Nanobody mutations against a DUF4258 domain-containing protein from Methanosarcinales

The surface the binder covers combines a helix near the start of the target, an edge strand further along the chain, and the loops beside them. It is a mixed surface: acidic, basic and histidine side chains sit among isoleucines. The binder is a nanobody, and most of its contacts come from its three CDR loops. Every pose and every verdict on binding below is a computer prediction; nothing here has been measured.

Target, a DUF4258 domain-containing protein: MWKADIEHAIIHGEIIEEYEEDKPYPSCLIYGKDKKGDPIHIVCAFSSTIRVITIYHPDENKWIEYKRRK
Starting nanobody, the first template: EVQLVESGGGLVQPGGSLRLSCAASGVSDDDNEAGWFRQAPGKGREFVATHDADDGRSRTNYADSVKGRFTISRDNAGNSVYLQMNSLRAEDTAVYYCLFVDTELTGDITLNFYWGQGTQVTVSS

A model of the two together, with the target as the first chain:
Amino acid sequence: MWKADIEHAIIHGEIIEEYEEDKPYPSCLIYGKDKKGDPIHIVCAFSSTIRVITIYHPDENKWIEYKRRK
Amino acid sequence: EVQLVESGGGLVQPGGSLRLSCAASGVSDDDNEAGWFRQAPGKGREFVATHDADDGRSRTNYADSVKGRFTISRDNAGNSVYLQMNSLRAEDTAVYYCLFVDTELTGDITLNFYWGQGTQVTVSS
């Protein structure tokens, strides 16, 4: 059940990286939490709508506090 | 076609209460995120509260400035969202907009944000 978690994360989450040179539209990486409190990352492109490019649970071995790359 | 109709705004004295309502039509799912944002004159649109009406699990979130004073709720069908505003202050004066998010899962995942027309809340002596 990812739909509600996606909506919540996009509304309330924190933009932690921006990819302004992405095509056809700029994108960003959003940090949020699912309903269980587990971290999720969502990459979204922004135009007249919001398109989800990818969603994953960040690997704690690759991220400091799930927000900064090691 | 998604349509949102807000009501319940008005003029109220500091310390008073108002209850905002937002009725949605054309929303196919009852588990979409819904909520309220507000915009004071000369400022950007500010988050107030959201309600995630997922089956069997719900999540509410509030801006720090309204916690303990405002309560968001939703009817059983999920098509209406309400904001009970108590202990109102002058800084709560704004146009309040309801929001429904409709997520399309066919092919790409796409979120559509639907906003109401706004209802004015004025808190003044």

Residues are numbered sequentially along each chain, not by an antibody scheme. On the target, K3 to H12 lie in the helix and I50 to V52 in the strand, with W2, K35 and S47 to T49 in loops. In the starting model, the binder's CDR1 and CDR2 sit mostly over the helix. Its CDR3 runs from the helix to the strand, where the binder's I109 and L111 pair backbone to backbone with the target's V52 and I50. Each step tests mutations on the template, which is the best design so far.

1. What is the likely effect of S58Y/R59Y/F113Y? In the template, the binder's S58 has no steady contact. R59 forms a salt bridge with the target's D5 and a hydrogen bond with H8, and also rests against K35. F113 packs against I11 and I50. Prediction: likely a loss in binding, so the template stays. The model settles on no reliable placement for the new tyrosines, so their contacts cannot be read. One plausible factor is that R59Y removes the positive charge facing D5, but the three mutations are not separated.

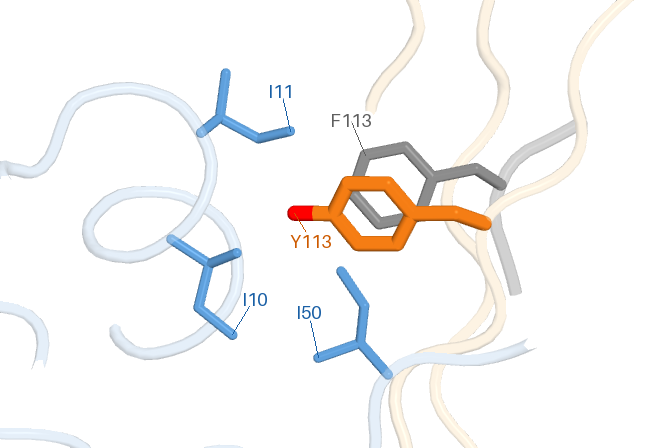
Close-up of F113Y, with the old side chain in gray, the new one in orange and the target's I10, I11 and I50 in blue. Each close-up shows one of several predicted models, with close polar atoms joined by dashes; a bond that most other predictions lack is treated as absent in the text.

2. Compare the T110I variant with the template: which is predicted to bind the target more tightly? T110, in CDR3, packs against the target's T49. Prediction: the T110I variant, which becomes the template. I110 still packs against T49 and now reaches R51 as well, while the binder's E33 no longer packs on H8. The likely reason is that isoleucine is larger and less polar than threonine, so it covers more of this edge.

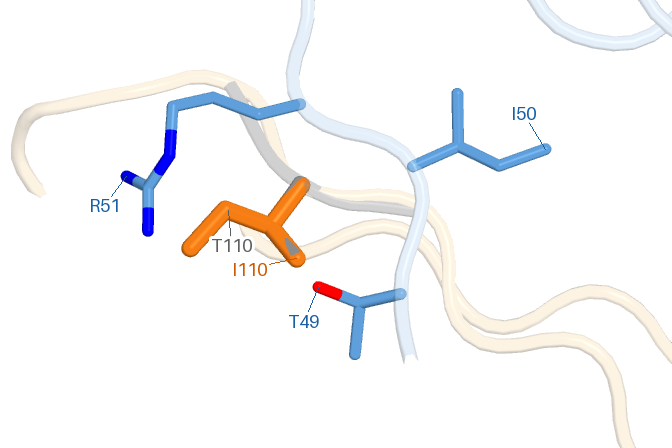
Close-up of T110I beside the target's T49, I50 and R51.

3. Does E33L/L105M help or hurt predicted binding? E33, in CDR1, packs on the target's E7 and I11 and makes a backbone hydrogen bond to E7, yet its acidic side chain sits close to that same acidic residue. L105, in CDR3, only grazes K3. Prediction: it helps, and both mutations enter the template. L33 keeps the backbone bond and the packing, and M105 now packs against K3. Some CDR3 contacts fade: V101 with I11, and D108 and I110 with R51. Removing a like charge beside E7 probably contributes, though the share of each mutation is unknown.

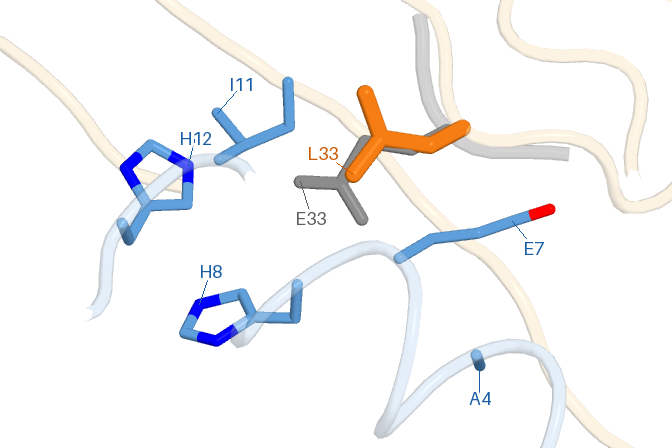
Close-up of E33L near the target's A4, E7, H8, I11 and H12.

4. Is binding to the target expected to be enhanced by T103Y? T103, in CDR3, is a small side chain that packs on the target's K3 and E7 and hydrogen-bonds with E7. Prediction: no, strongly diminished, and the template stays. The model gives no trustworthy position for Y103. Tyrosine is much bulkier than threonine, so a lack of room between K3 and E7 is a reasonable inference.

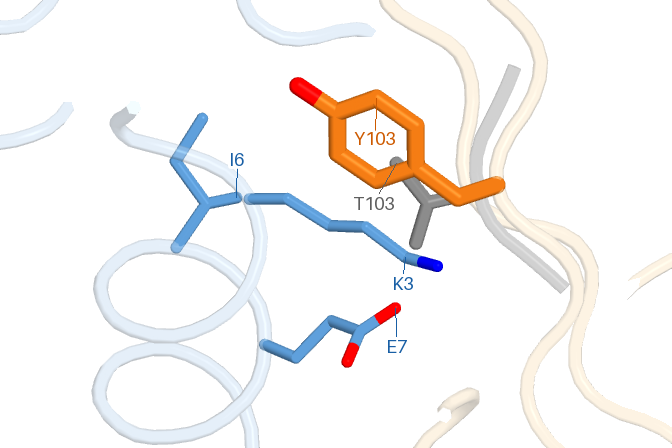
Close-up of T103Y near the target's K3, I6 and E7.

5. What is the likely effect of N32D/L33K/R59F? N32 hydrogen-bonds with the target's K3. L33 packs on E7 and I11 and bonds to E7 through its backbone. R59 has its salt bridge with D5 and packs on H8. Prediction: likely a loss in binding; the template is unchanged. D32 finds no steady partner, K33 keeps its packing but loses the backbone bond, and F59 only brushes K35. The binder's T50 also stops packing on H12. Phenylalanine cannot replace arginine's charge opposite D5, which may explain part of the loss.

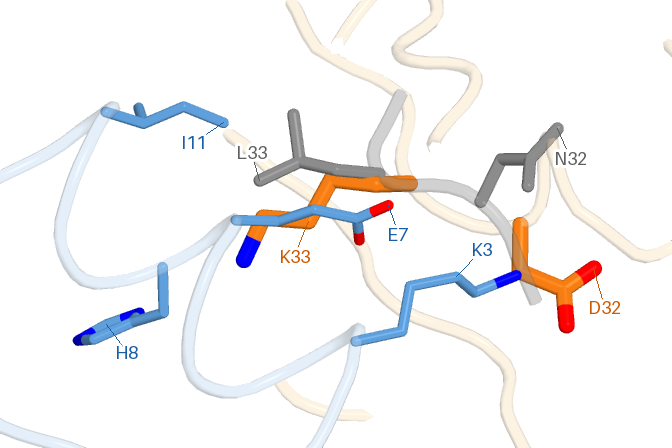
Close-up of L33K and N32D near the target's K3, E7, H8 and I11.

6. Compare the D52E/V101L variant with the template: which is predicted to bind more tightly? D52, in CDR2, touches the target's A4 and H8 only lightly, and V101, in CDR3, packs on E7. Prediction: the D52E/V101L variant, which becomes the template. E52 now packs on H8 and hydrogen-bonds with it, while L101 reaches I11 as well as E7. The contacts of D108 and I110 with R51 return. Both new side chains are slightly longer versions of the old ones, and the extra reach is the likely benefit; the mutations are not tested apart.

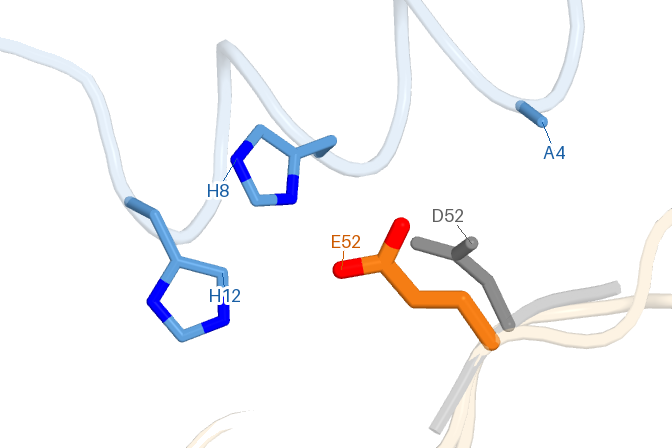
Close-up of D52E near the target's A4, H8 and H12.

7. Does D54E/G107P/F113Y help or hurt predicted binding? D54, in CDR2, packs on the target's A4 and forms a salt bridge with K35. G107 has no steady contact. F113 packs on I11 and I50. Prediction: it helps, and all three mutations are carried forward. E54 now packs on W2, but gives up K35 and sits near the acidic D5. P107 still touches nothing. Y113 hydrogen-bonds to the backbone of S47 and packs on S48, T49 and I50. Tyrosine's added polar group plausibly suits this loop, but the gain belongs to the set, and F113Y was also part of the weaker set in step 1.

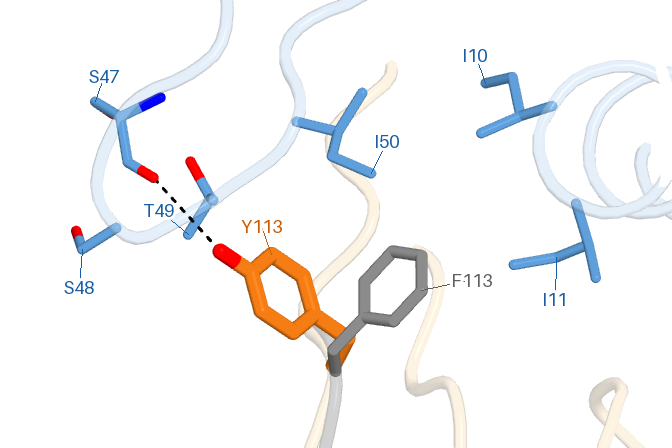
Close-up of F113Y near the target's I10, I11, S47, S48, T49 and I50.

8. Is binding to the target expected to be enhanced by N32K/L111M? N32 hydrogen-bonds with the target's K3. L111 packs on E7 and I10 and pairs with I50 through the backbone. Prediction: no, diminished, and the template stays. M111 keeps all of those contacts and adds packing on I50, so its contacts do not account for the loss. K32 drops the bond with K3 and merely grazes E7. Putting a second positive charge near K3 is a likely drawback, although the two mutations were made together.

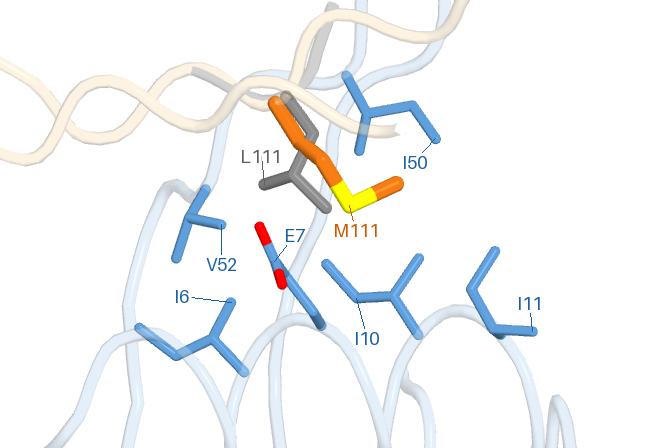
Close-up of L111M near the target's I6, E7, I10, I11, I50 and V52.

9. What is the likely effect of I109L/L111R? These CDR3 residues are the ones that pair with the target's strand. I109 packs on I6 and V52, and L111 on E7 and I10. Prediction: likely a large loss in binding; the template is unchanged. Neither new side chain is placed with confidence. Arginine brings a charge to a contact that includes the nonpolar I10, which may be costly, but the result cannot be assigned to either mutation alone.

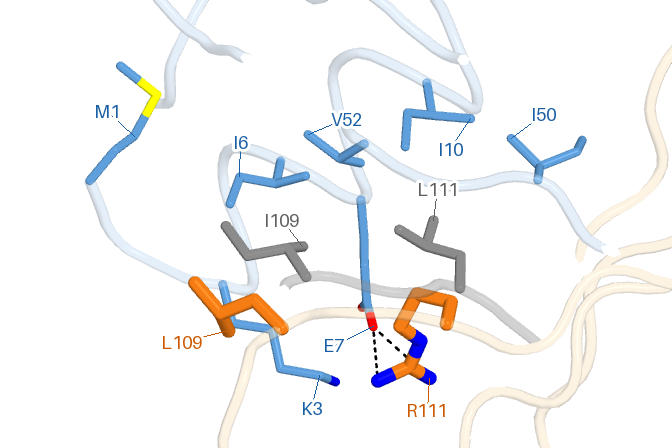
Close-up of L111R and I109L near the target's M1, K3, I6, E7, I10, I50 and V52.

10. Compare the D30S/T50P/L101F variant with the template: which is predicted to bind the target more tightly? D30 lightly touches the target's K3. T50 packs on H12 and hydrogen-bonds with it. L101 packs on E7 and I11. Prediction: the template, by a wide margin, so it stays. The variant's pose is too uncertain to show what replaces those contacts. Proline has no polar side-chain group to take over T50's bond with H12, which is one possible cause among the three changes.

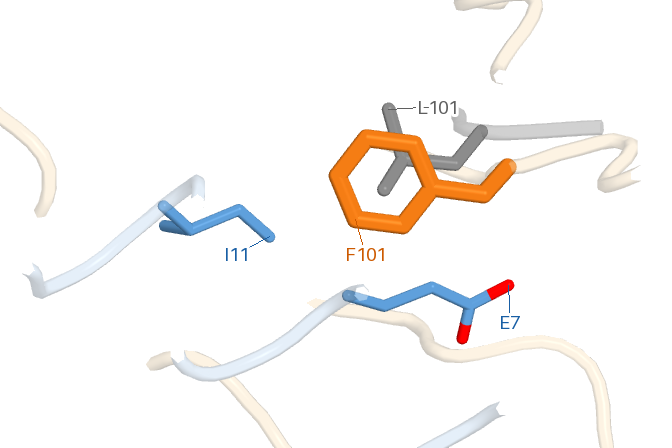
Close-up of L101F near the target's E7 and I11.

11. Does Y113N help or hurt predicted binding? Y113 hydrogen-bonds to the backbone of the target's S47 and packs on S48, T49 and I50. Prediction: it hurts, and the template stays. N113 keeps only faint touches on S48, T49 and I50, and the bond to S47 is gone. A salt bridge between the binder's D29 and K3 appears but does not make up for this. With a single mutation the loss can be traced to this position, probably because asparagine is smaller and has no aromatic ring.

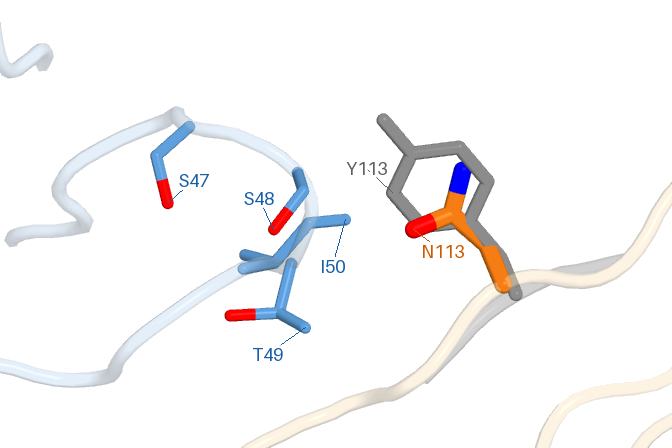
Close-up of Y113N near the target's S47, S48, T49 and I50.

12. Is binding to the target expected to be enhanced by L111F? L111 packs on the target's E7 and I10 and pairs with I50 through the backbone. Prediction: no, strongly diminished; the template is unchanged. Yet F111 keeps those contacts and also packs on I6 and V52, and new salt bridges link D29 with K3 and E54 with K35. Lost are N32's bond with K3, T103's packing on E7 and I109's packing on I6. The larger ring may crowd its neighbors, but the contacts do not fully explain so large a drop.

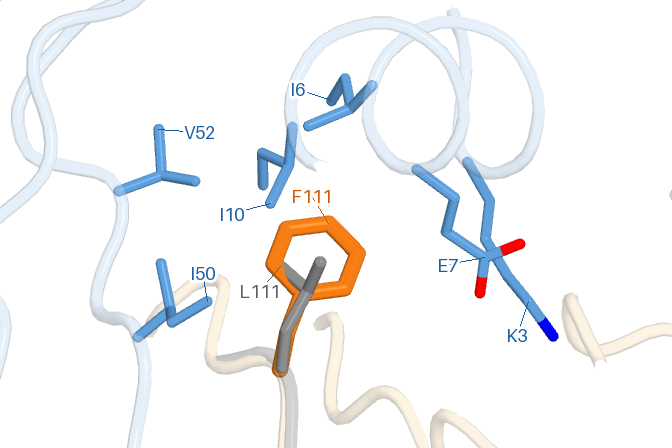
Close-up of L111F near the target's K3, I6, E7, I10, I50 and V52.

13. What is the likely effect of N32Y? N32 hydrogen-bonds with the target's K3. Prediction: likely a loss in binding, so the template stays. Y32 only skims E7, and the binder's L33 loses its backbone bond to E7. K3 gains other partners, a salt bridge with D29 and a backbone hydrogen bond from D31, but these do not compensate. The missing bond between position 32 and K3 is the likeliest reason, as it is also missing with aspartate and lysine in steps 5 and 8.

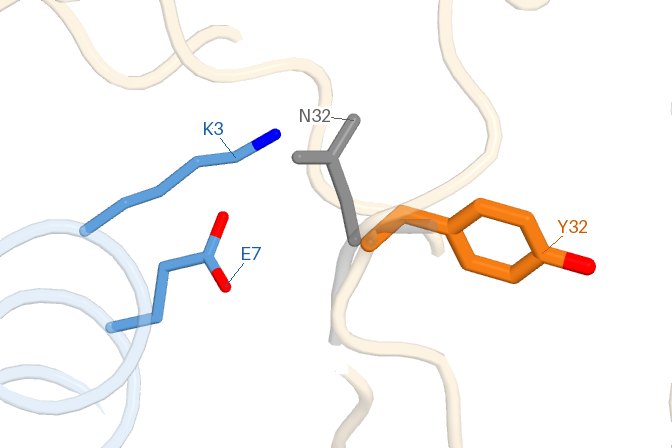
Close-up of N32Y near the target's K3 and E7.

14. Compare the N32Y/R59F variant with the template: which is predicted to bind more tightly? N32 has its bond with the target's K3, and R59 packs on H8 and hydrogen-bonds with it. Prediction: the template, which is kept. Y32 scarcely meets K3, F59 scarcely meets K35, and L33 again loses its backbone bond to E7. Gains appear at D29 and D31, both with K3, and in a salt bridge between E52 and K35. Phenylalanine has no polar group to bond with H8, a plausible cost, but N32Y is already unfavorable alone, so R59F's share stays open.

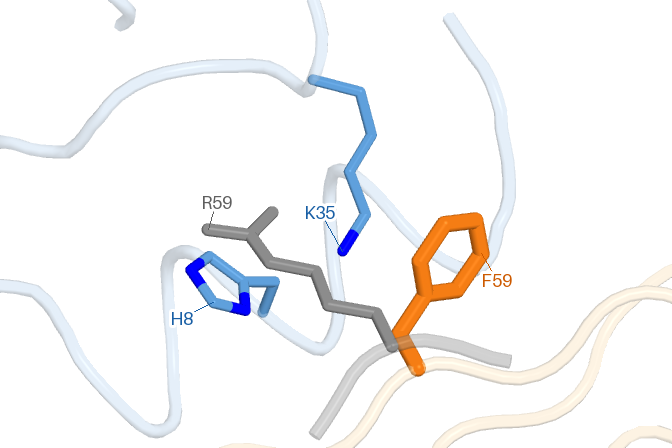
Close-up of R59F near the target's H8 and K35.

15. Does D55M/L99W help or hurt predicted binding? D55, in CDR2, lightly touches the target's W2, and L99, in CDR3, lightly touches I11. Prediction: it hurts, and badly; the template is unchanged. M55 touches nothing steadily, while W99 packs on I11. D29 and D31 gain salt bridges with K3, and N61 a hydrogen bond with H12. In exchange, N32 loses K3, and L33 loses both its backbone bond to E7 and its packing on I11. Bulky tryptophan may displace L33 from I11, though this hardly accounts for the size of the loss.

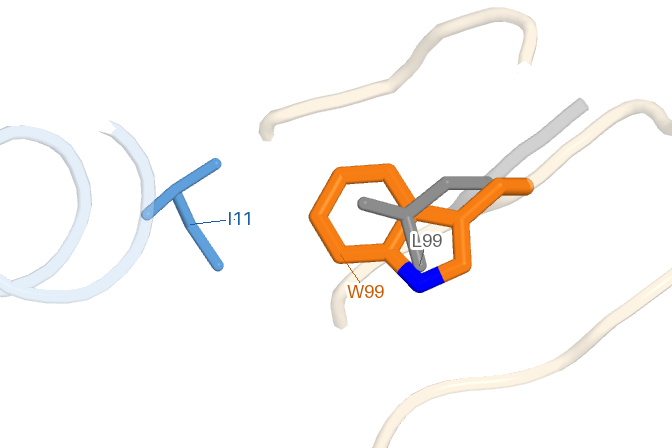
Close-up of L99W near the target's I11.

16. Is binding to the target expected to be enhanced by D31Y/I109Q? D31 barely meets the target's K3, while I109 packs on I6 and V52 and pairs with V52 through the backbone. Prediction: no, strongly diminished, and the template stays. Neither replacement has a dependable modelled position. Glutamine is polar where the template sets isoleucine against nonpolar I6 and V52, a likely mismatch, though D31Y may also contribute.

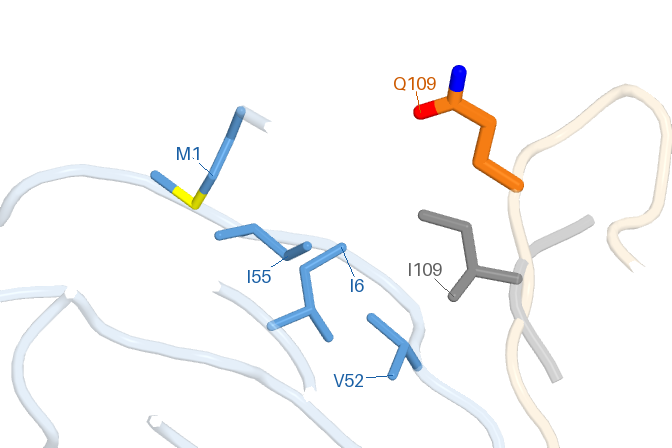
Close-up of I109Q near the target's M1, I6, V52 and I55.

17. What is the likely effect of I110Y/Y113Q? I110 packs on the target's T49 and R51. Y113 hydrogen-bonds to the backbone of S47 and packs on S48, T49 and I50. Prediction: likely a loss in binding; the template is unchanged. Y110 keeps the same partners, but Q113 only grazes I50, and D108 loses its salt bridge with R51. New bonds form between D29 and K3, and from L111's backbone and N112 to T49. Losing the aromatic ring at 113 is a likely cause, in line with step 11, although I110Y is not tested alone.

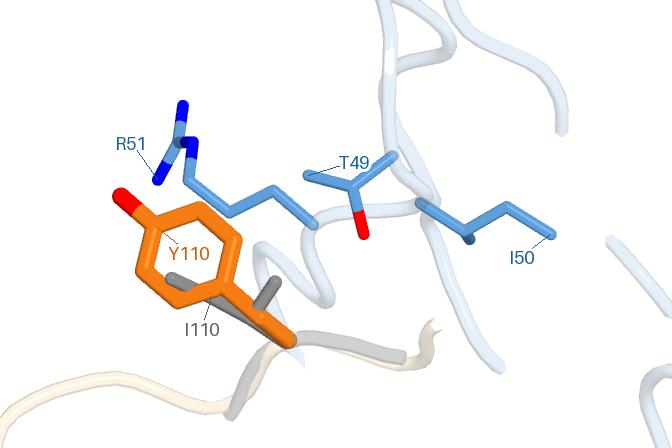
Close-up of I110Y near the target's T49, I50 and R51.

18. Compare the L101P/D108Y/I109T variant with the template: which is predicted to bind the target more tightly? L101 packs on the target's E7 and I11, D108 forms a salt bridge with R51, and I109 packs on I6 and V52 while pairing with V52. Prediction: the template, by a wide margin, and it stays. No reliable pose shows where the new residues go. D108Y removes the negative charge that faces R51, one likely cost among three changes that cannot be separated.

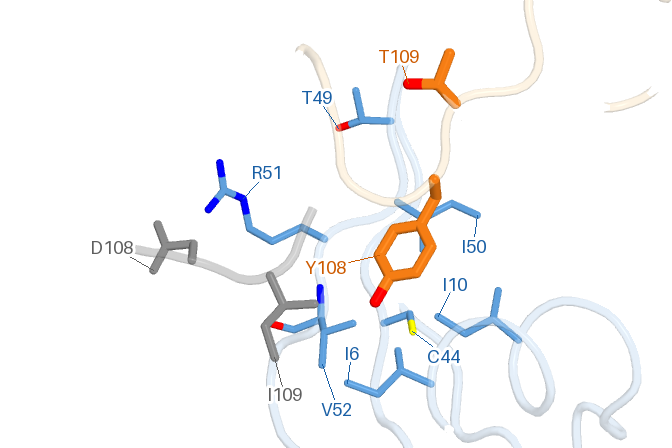
Close-up of I109T and D108Y, with the variant laid onto the earlier design's pose, near the target's I6, I10, C44, T49, I50, R51 and V52.

The best design overall is the template set in step 7. It carries T110I, E33L/L105M, D52E/V101L and D54E/G107P/F113Y, and it is predicted to bind far better than the starting nanobody, with a confidently modelled interface.

Final nanobody: EVQLVESGGGLVQPGGSLRLSCAASGVSDDDNLAGWFRQAPGKGREFVATHEAEDGRSRTNYADSVKGRFTISRDNAGNSVYLQMNSLRAEDTAVYYCLFLDTEMTPDIILNYYWGQGTQVTVSS

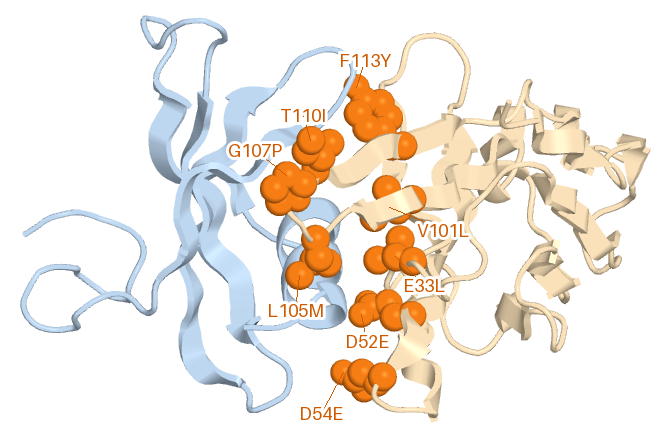
The whole final complex, with the target in pale blue, the binder in pale orange and the side chains that differ from the start as orange spheres.

What does this target want from a binder? The predictions favor a CDR3 that lies along the strand at I50 to V52 and also reaches the helix. At binder position 111 they favor leucine: phenylalanine alone is strongly unfavorable, while methionine and arginine lose only in company. At 109, isoleucine suits I6 and V52, and leucine, glutamine and threonine all appear in much weaker sets. Isoleucine at 110 is a gain on its own. At 113 an aromatic side chain looks best, with tyrosine in the final design and asparagine alone a loss.

Over the helix, small T103 fits beside K3 and E7, where tyrosine alone is strongly unfavorable. N32 is best left to bond with K3, since every replacement tried loses that bond and ranks lower. A nonpolar residue at 33 avoids setting an acid against E7, and leucine at 101 reaches I11, though both arrived with partner mutations. Around H8 and H12, polar side chains at 50, 52 and 59 look useful, with the evidence again coming from combined changes. D108 is worth keeping opposite R51, with the same caution.

What the predictions advise against is bulk at 103 or 111, loss of the aromatic ring at 113, and, less certainly, polar or charged replacements at 109 and 111. They also warn against judging by contacts alone: L111F gains packing and salt bridges, yet is predicted to bind far worse.